The site on this DUF2007 domain-containing protein from Streptosporangiales posed a problem of mixed chemistry. Arginines and acidic residues lay close together across a helix, several strands and their loops, with a tyrosine and a few aliphatic side chains among them. An antibody Fv had to accommodate both kinds of charge while covering the nonpolar surface.

Target sequence: MDAIMMLGWLLEHDVNALIRVDAERGGIRPWTFHASGGPQDDRWTVRADAYSAEECLQQVRKALRAHGLDLPEQGS

Starting Fv: VH: QVHLQQSGAELLRPGTSVKMSCKASGYTFTDQDIGWTKQRPGHGLEWIGDINAYADVINYNEKFKGKATLTADKSSSTAYMQFSSLTSEDSAIYYCARPPYVLLVDGTTSYWGQGTSVTVSS VL: DIILTQDELSNPVTSGESVSISCRSSKSLLDDFGDNLLNWFLQRPGQSPQLLIYLASNRASGVSDRFSGSGSGTDFTLEISRVKAEDVGVYYCQQTRHAPLTFGGGTKLEIK

The two are predicted to dock like this:
Amino acid sequence: MDAIMMLGWLLEHDVNALIRVDAERGGIRPWTFHASGGPQDDRWTVRADAYSAEECLQQVRKALRAHGLDLPEQGS
Amino acid sequence: QVHLQQSGAELLRPGTSVKMSCKASGYTFTDQDIGWTKQRPGHGLEWIGDINAYADVINYNEKFKGKATLTADKSSSTAYMQFSSLTSEDSAIYYCARPPYVLLVDGTTSYWGQGTSVTVSS
Amino acid sequence: DIILTQDELSNPVTSGESVSISCRSSKSLLDDFGDNLLNWFLQRPGQSPQLLIYLASNRASGVSDRFSGSGSGTDFTLEISRVKAEDVGVYYCQQTRHAPLTFGGGTKLEIK
């Protein structure tokens, strides 16, 4: 699953999300994922910092699964 | 339960080397970094470096490049740190930790080993 | 390297009082997401460090609501209300915004 498809899926599931590269971190975990969701009175948030886009997406899967969201596998 | 078990105290001569271990349990070892920190009385805490076993990425504090070598064994869920050319300035407690800056979710915390005391006799 | 400066507490604290511990950074720790990449740790006598606060203001799991973190950019504060004997130890701030990761010098809390 590429990042654009993942963001589209998250939008469809009412999840706010960002993926970015922070070049100023000197190469230490420059890939960052932020997300938030849930009811207004019980919002959850997650942040992951990773060395690669692949690692970042793996961390995203774990964070979202903890909130009942299972990202679809590649190849759909 | 997440647990980091470090190897025992070391008493060493100057000019030798030491390799210490940090065995992780209670989580998937490749999911998180292991970071290493030096603590000397009067010098506080110094970050040595991190190792990420999933991405095979190692980041060192420049002060410790050439001095410290970080490795990991995925099959035993164990991280290692080796120090070379020991001097009295290397006498310290060394901690391994699963740091709180790779994945931050509700319920976030960090996990630290108990520390390995290294004494270099001069 | 980013220098984190922590002030010393001038006197031991009376149990039940509130105390504030400061941490000042030589560079801003605020990232483009609006997060301040600063952690607070407590190291009790003879123990490993324990995370108290992450992202400047979020309490770690299992940490009492007597602990609160605030501040942004270069100036940060850890507040401890109704200080107890179990709060004795050294408090460290840590930045993770820029390599190398650095810690403050520590602030020792003692109870009278």
């Amino acid at each position: 699953m590429d990042a654009i498809m993942m963001l589209g899926w998250l939008l469809e599931h009412d999840v706010n999300a960002l993926i970015r590269v922070d070049a100023e971190r000197g190469g230490i975990r420059p890939w960052t994922f932020h997300a938030s969701g849930g009811p207004q009175d019980d919002r959850w948030t997650v942040r992951a910092d990773a060395y690669s886009a692949e690692e970042c997406l793996q961390q995203v899967r774990k964070a979202l699964r903890a909130h009942g969201l299972d990202l679809p596998e590649q190849g759909s | 339960q997440v647990h980091l078990q470090q190897s025992g105290a070391e008493l060493l001569r100057p000019g030798t080397s030491v390799k210490m271990s940090c065995k992780a349990s209670g989580y998937t070892f490749t999911d998180q970094d292991i970071g290493w920190t030096k603590q000397r009385p009067g010098h506080g805490l110094e970050w040595i470096g991190d190792i990420n076993a999933y991405a095979d990425v190692i980041n060192y504090n420049e002060k410790f490049k050439g001095k410290a070598t970080l490795t990991a064994d995925k099959s035993s869920s164990t991280a290692y740190m080796q120090f070379s050319s020991l001097t009295s300035e290397d006498s310290a407690i060394y901690y391994c930790a699963r740091p709180p800056y790779v994945l931050l979710v509700d319920g976030t915390t960090s996990y630290w080993g108990q520390g390995t005391s290294v004494t270099v006799s001069s | 390297d980013i220098i984190l400066t922590q002030d010393e507490l001038s006197n031991p604290v009376t149990s039940g009082e509130s105390v504030s511990i400061s941490c000042r950074s030589s560079k801003s720790l605020l990232d483009d997401f609006g997060d301040n990449l600063l952690n607070w740790f407590l190291q009790r006598p003879g123990q490993s460090p324990q995370l108290l606060i992450y992202l400047a203001s979020n309490r770690a799991s299992g940490v009492s609501d007597r602990f609160s973190g605030s501040g942004s950019g270069t100036d940060f504060t850890l507040e401890i209300s109704r200080v107890k004997a179990e709060d004795v130890g050294v408090y460290y701030c840590q930045q993770t915004r820029h390599a190398p990761l650095t810690f403050g010098g520590g602030t020792k809390l003692e109870i009278k």

All structures and binding effects described here were computed, not measured. Binder residues carry the prefix HC (heavy chain) or LC (light chain), and unprefixed residues belong to the target. Numbering is sequential along each chain rather than by an antibody scheme.

## Mutant 1: HC L104

With HC L104->W, the binder was expected to bind about as tightly as the starting design. The CDR-H3 leucine had packed against R47 and formed a backbone hydrogen bond with it. Tryptophan kept both contacts and also reached D49, without evident benefit, so the leucine stayed.

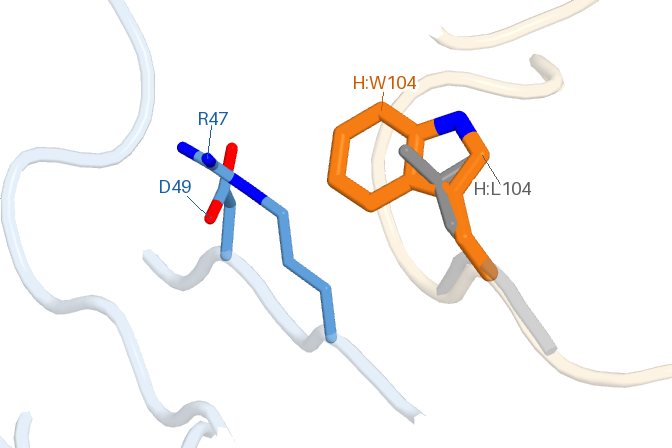
HC L104->W is shown with R47 and D49, with the old side chain gray, the new one orange and target residues blue. Here and below, any dashes link polar atoms that lie close in one sampled model; the text goes by what most predictions agree on, which may be fewer bonds.

## Mutant 2: HC L103

Per the model, HC L103->S probably left recognition of the target intact. The small polar side chain gave up leucine's packing on A48, and HC V102 lost its contacts with R29 and D49. New packing of HC D33 and HC D50 against Y51 may have compensated. The substitution was not kept.

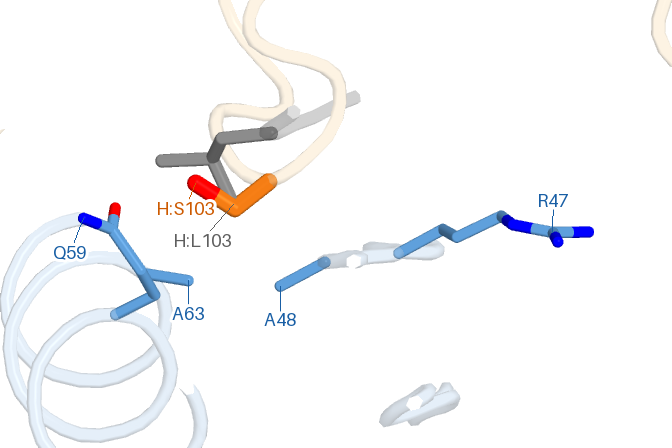
HC L103->S is shown with R47, A48, Q59 and A63.

## Mutant 3: HC Y54

HC Y54->N tied with the starting design in predicted binding. In CDR-H2, the tyrosine had lain on helix residues E55 and Q58 and hydrogen-bonded to E54 and Q58, whereas asparagine only grazed Q58. These contacts apparently contributed less than their extent suggested. The starting design remained the reference.

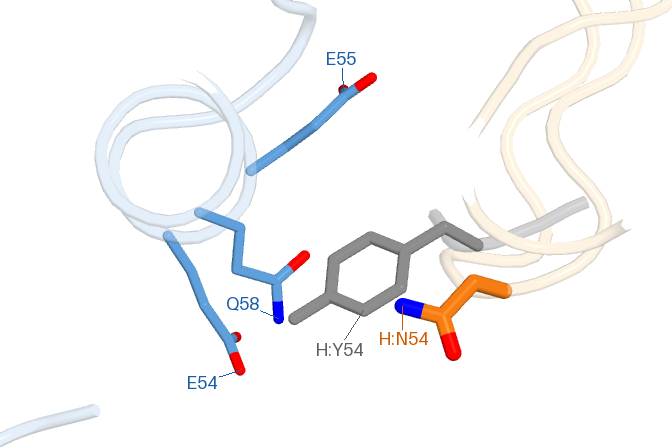
HC Y54->N is shown with E54, E55 and Q58.

## Mutant 4: HC D50

With HC D50->N, expected binding was essentially unchanged. The CDR-H2 aspartate had been at the margin of R29 and Y51, and the neutral amide formed a hydrogen bond to Y51. Hydrogen bonds from HC N52 to E55 and from HC D31 to Q59 disappeared, perhaps cancelling the gain. Aspartate was retained.

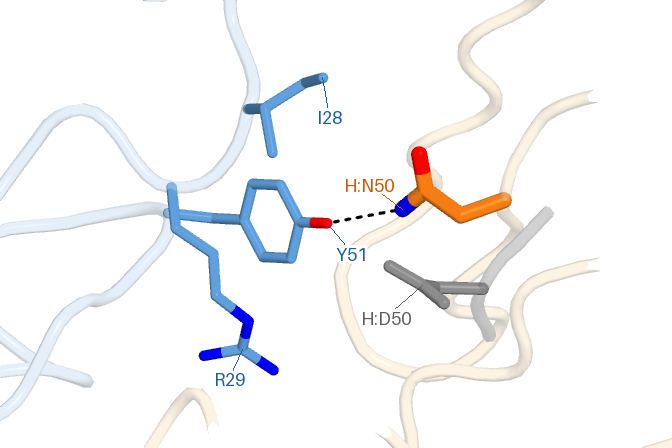
HC D50->N is shown with I28, R29 and Y51.

## Mutant 5: HC N52

The model indicated that HC N52->S probably enhanced recognition. Serine preserved the CDR-H2 hydrogen bond to E55 and added packing on Y51, as did HC D33, HC D50 and HC A55. The shorter side chain plausibly let these loops close around the target tyrosine, outweighing the loss of CDR-H3 backbone bonds to R47 and D49. This became the best design so far.

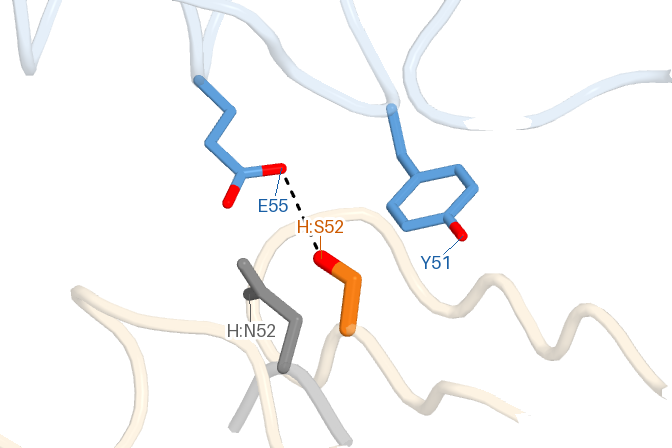
HC N52->S is shown with Y51 and E55.

## Mutant 6: LC D35

Between LC D35->T and the best design so far, the predicted advantage went to the latter. The CDR-L1 aspartate had formed a salt bridge with R47, while the uncharged threonine scarcely reached R47 or H34. The salt bridge from HC D50 to R29 was also lost. R47 appeared to favor an acidic partner here, and aspartate stayed.

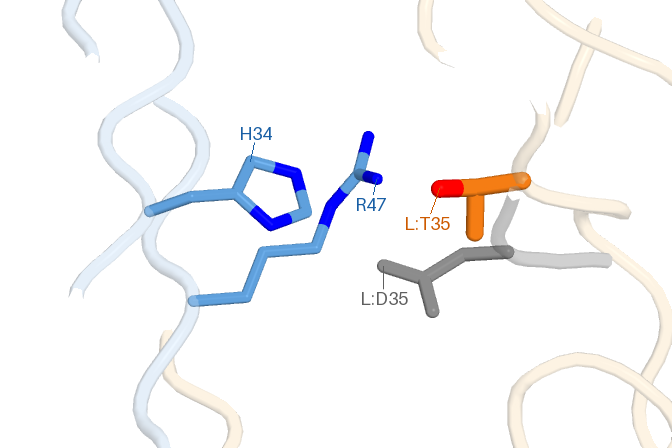
LC D35->T is shown with H34 and R47.

## Mutant 7: LC F33

With LC F33->I, the binder was expected to bind more tightly. The CDR-L1 phenylalanine had covered L18, R20, T32 and H34, and isoleucine kept all but T32. CDR-H3 recovered its backbone bonds to R47 and D49, although some Y51 contacts lapsed. A compact aliphatic group may have fitted this strand surface better than a ring. The substitution was carried forward.

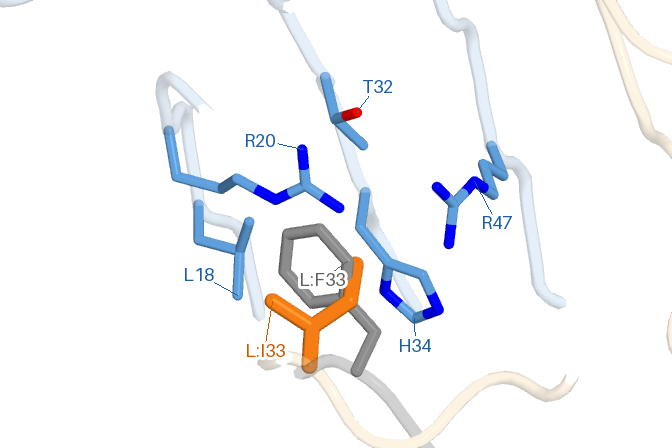
LC F33->I is shown with L18, R20, T32, H34 and R47.

## Mutant 8: LC T96

According to the model, LC T96->V probably left recognition intact. This CDR-L3 position hydrogen-bonded to R25 through its backbone, which the similarly shaped valine did equally well. The threonine hydroxyl therefore seemed dispensable, but removing it brought no gain and the mutant was set aside.

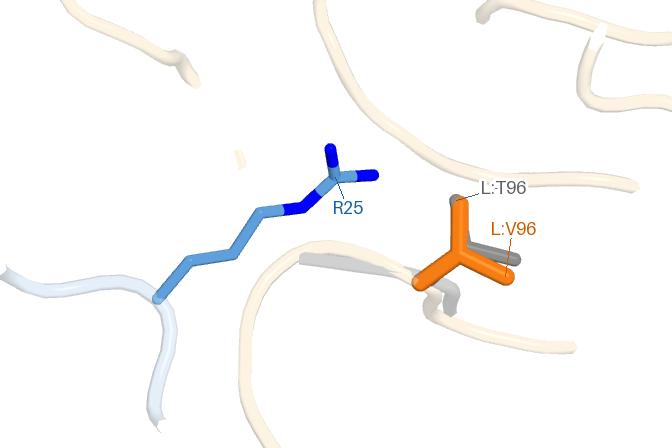
LC T96->V is shown with R25.

## Mutant 9: HC D33

Predicted binding was level between HC D33->W and the best design so far. The CDR-H1 aspartate had formed a salt bridge with R29 while sitting near the like charge of E55. Tryptophan instead packed on R29, Y51 and E55 and hydrogen-bonded to E55. These gains and the relief of repulsion may have balanced the lost ion pair. Aspartate was retained.

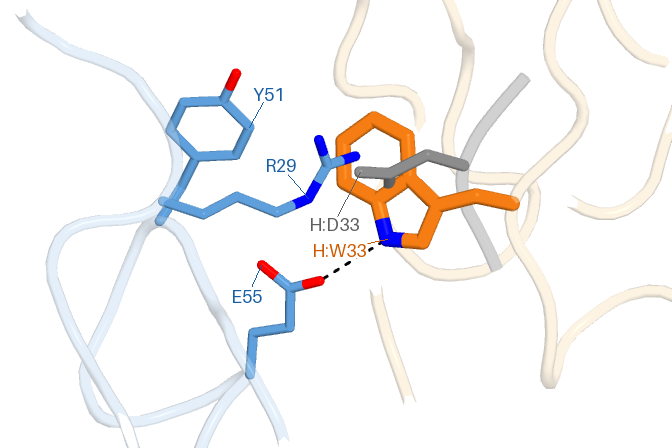
HC D33->W is shown with R29, Y51 and E55.

## Mutant 10: LC I33

With LC I33->L, the binder was expected to bind about as tightly. Leucine packed on L18, R20 and H34 as isoleucine had, and restored the contact with T32. The patch thus seemed to accept either branching pattern in an aliphatic side chain of this size. Isoleucine stayed.

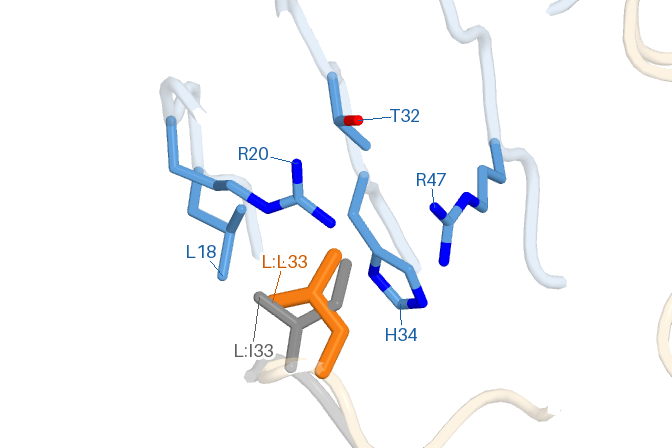
LC I33->L is shown with L18, R20, T32, H34 and R47.

## Mutant 11: HC D50, LC D35 and LC L37

Per the model, combining HC D50->G, LC D35->T and LC L37->V probably impaired recognition. HC D50 and LC L37 had made only marginal contacts, and their replacements added none. LC T35 hydrogen-bonded to R47 in place of the salt bridge. That loss of charge was a plausible cause, given mutant 6, though the other substitutions may have contributed. None was kept.

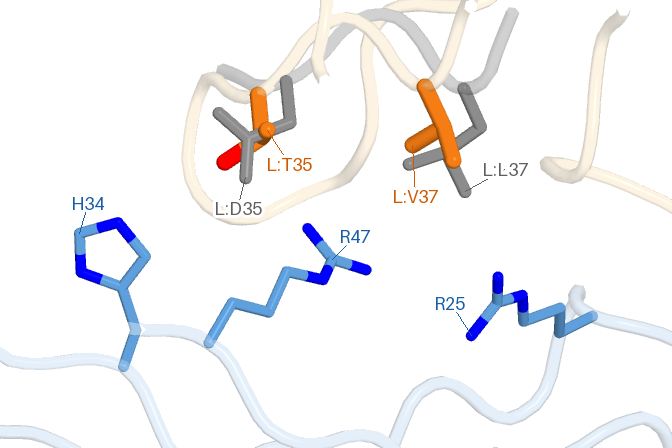
LC D35->T and LC L37->V are shown with R25, H34 and R47.

## Mutant 12: LC D32

LC D32->G and the best design so far were about equal in modelled binding. Glycine gave up the CDR-L1 aspartate's packing and salt bridge with R20, and LC D31 also lost its bridge to R20. Removing a negative charge near D22 may have offset these losses. The substitution was not adopted.

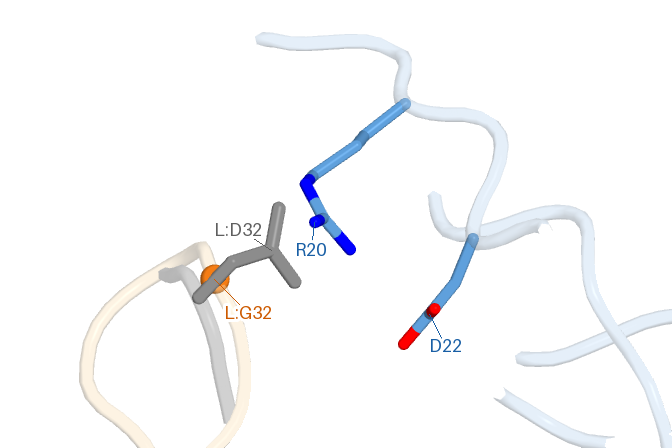
LC D32->G is shown with R20 and D22.

## Mutant 13: HC L103, LC I33 and LC L37

With HC L103->A, LC I33->V and LC L37->V, the binder was expected to bind less tightly. Alanine touched V46 rather than A48 and Q59, LC V33 no longer reached H34, and LC V37 remained peripheral. CDR-H3 also lost its backbone bonds to R47 and D49. Shortening several nonpolar side chains may have loosened the fit, but no single substitution could be blamed. All were discarded.

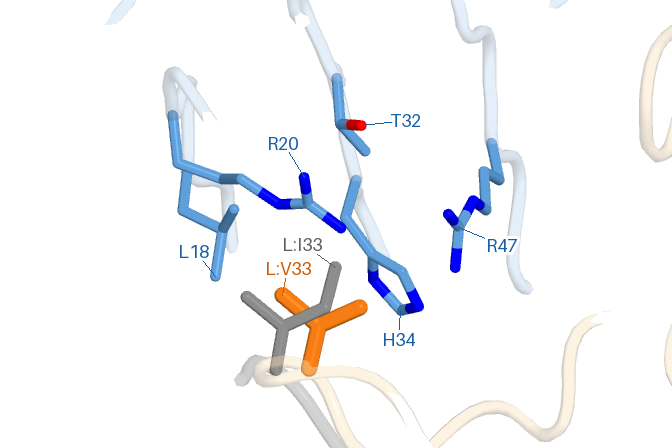
LC I33->V is shown with L18, R20, T32, H34 and R47.

## Mutant 14: HC D50

The model suggested that HC D50->E probably left recognition intact. Where aspartate had only brushed I28, the longer glutamate formed a salt bridge with R29 and both packed on and hydrogen-bonded to Y51. CDR-H3 meanwhile lost its backbone bonds to R47 and D49, an apparently even trade. Aspartate stayed.

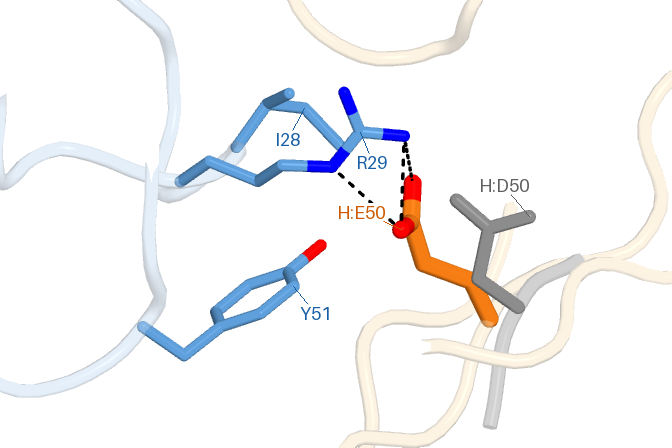
HC D50->E is shown with I28, R29 and Y51.

## Mutant 15: HC V102, LC D31 and LC I33

Against HC V102->P, LC D31->G and LC I33->R together, the best design so far held a large predicted advantage. The mutant could not be placed reliably on the target, so explanations rested on the old contacts. Proline lacks the amide hydrogen that HC V102 may have used to pair with D49. Glycine could not replace the salt bridges to R20 and R47, and arginine brought positive charge to the patch beside R20. Any of these could have mattered, and none was kept.

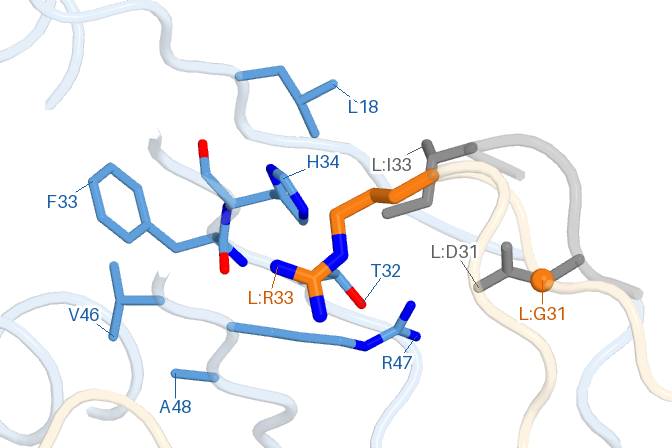
LC I33->R and LC D31->G are shown with L18, T32, F33, H34, V46, R47 and A48, with the mutant laid onto the earlier design's pose.

## Mutant 16: HC Q32, HC N59 and HC L103

With HC Q32->N, HC N59->V and HC L103->F, expected binding stayed about the same. HC N32 lost a marginal contact with Q59, and HC V59 packed on Y51. HC F103 left A48 and Q59 for R47, taking over the backbone bond from HC L104, while HC V102 lost its bond to D49. CDR-H3 appeared to have slipped along the target strand without net benefit, and the mutant was set aside.

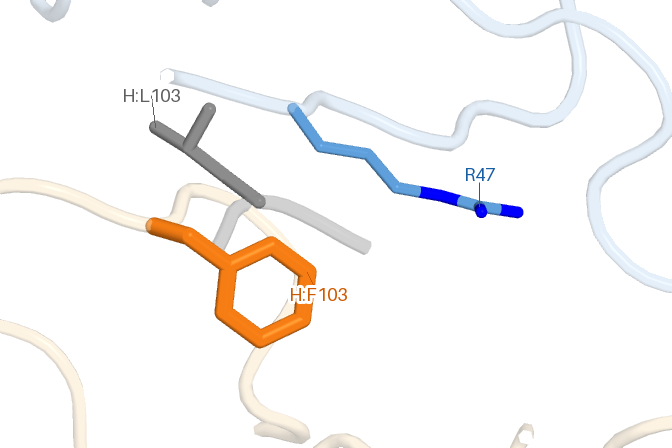
HC L103->F is shown with R47, with the old binder laid onto the new pose.

## Mutant 17: HC A53, HC P99 and HC Y101

Per the model, HC A53->P, HC P99->V and HC Y101->N together probably enhanced recognition. HC P53 made no steady contact, and HC V99 only approached R29. Unlike the loosely placed tyrosine, HC N101 bonded to the D49 backbone through both its main chain and its side chain, replacing HC V102 there. HC L103 now paired with R47, and Y51 regained contacts with HC D33 and HC D50. The shifted loop may have been better anchored, although no substitution was tested alone. All three were carried forward.

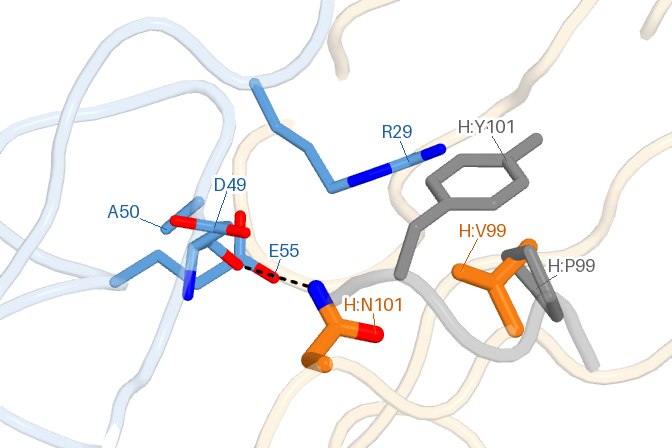
HC Y101->N and HC P99->V are shown with R29, D49, A50 and E55, with the old binder laid onto the new pose.

## Mutant 18: HC S52, HC L103 and HC L104

HC S52->R, HC L103->I and HC L104->I together fell far behind the best design so far in predicted binding. Arginine formed a salt bridge with E55, but both it and HC D50 lacked the earlier Y51 contacts. HC I103 kept the R47 contacts, while HC I104 largely lost its packing on T45. Crowding near Y51 by the long arginine was a possible cause, inseparable from effects of the isoleucines. None was kept.

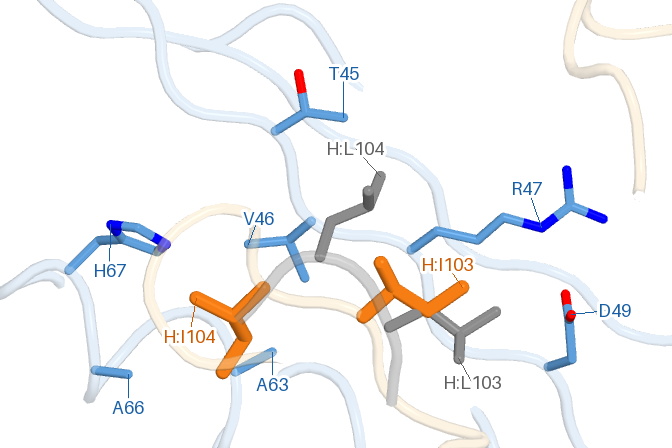
HC L103->I and HC L104->I are shown with T45, V46, R47, D49, A63, A66 and H67.

## The resulting design

Mutant 17 was the best design overall, combining HC N52->S, HC A53->P, HC P99->V, HC Y101->N and LC F33->I. Its interface was modelled with confidence, and its predicted binding was far better than that of the starting Fv.

Final Fv: VH: QVHLQQSGAELLRPGTSVKMSCKASGYTFTDQDIGWTKQRPGHGLEWIGDISPYADVINYNEKFKGKATLTADKSSSTAYMQFSSLTSEDSAIYYCARVPNVLLVDGTTSYWGQGTSVTVSS VL: DIILTQDELSNPVTSGESVSISCRSSKSLLDDIGDNLLNWFLQRPGQSPQLLIYLASNRASGVSDRFSGSGSGTDFTLEISRVKAEDVGVYYCQQTRHAPLTFGGGTKLEIK

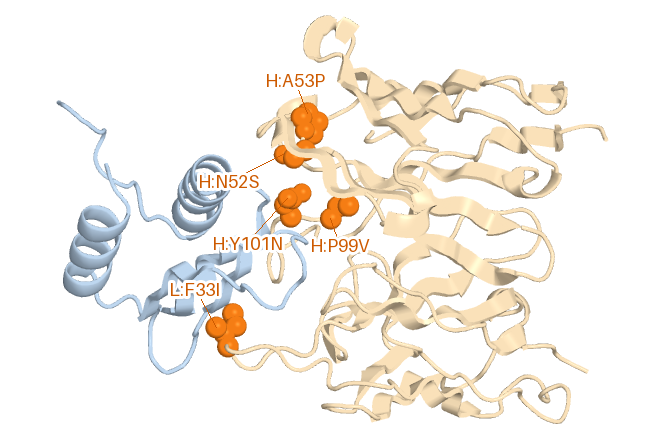
The whole final complex is shown with the target pale blue, the binder pale orange and side chains that differ from the start as orange spheres.

## What the predictions favored

The predictions favored acidic partners for the target's arginines: LC D35 and LC D31 at R47, LC D31 and LC D32 at R20, and HC D33 and HC D50 at R29. Support was clearest for LC D35, whereas LC D32, HC D33 and HC D50 each tolerated an uncharged replacement.

They also favored a small polar residue at HC 52, beside Y51 and E55, and isoleucine or leucine at LC 33, over L18 and H34. CDR-H3 paired with the target strand through HC N101 at D49 and HC L103 at R47, and CDR-L3 held the loop around R25 largely through backbone bonds. Extra side-chain contacts alone, as with tryptophan at HC 104, brought no predicted gain.

The clearest thing to avoid was loss of the charge at LC 35. Arginine at HC 52 or LC 33, proline at HC 102, glycine at LC 31 and simultaneous shortening of nonpolar side chains also warranted caution, although each was predicted to be unfavorable only within a combined mutant.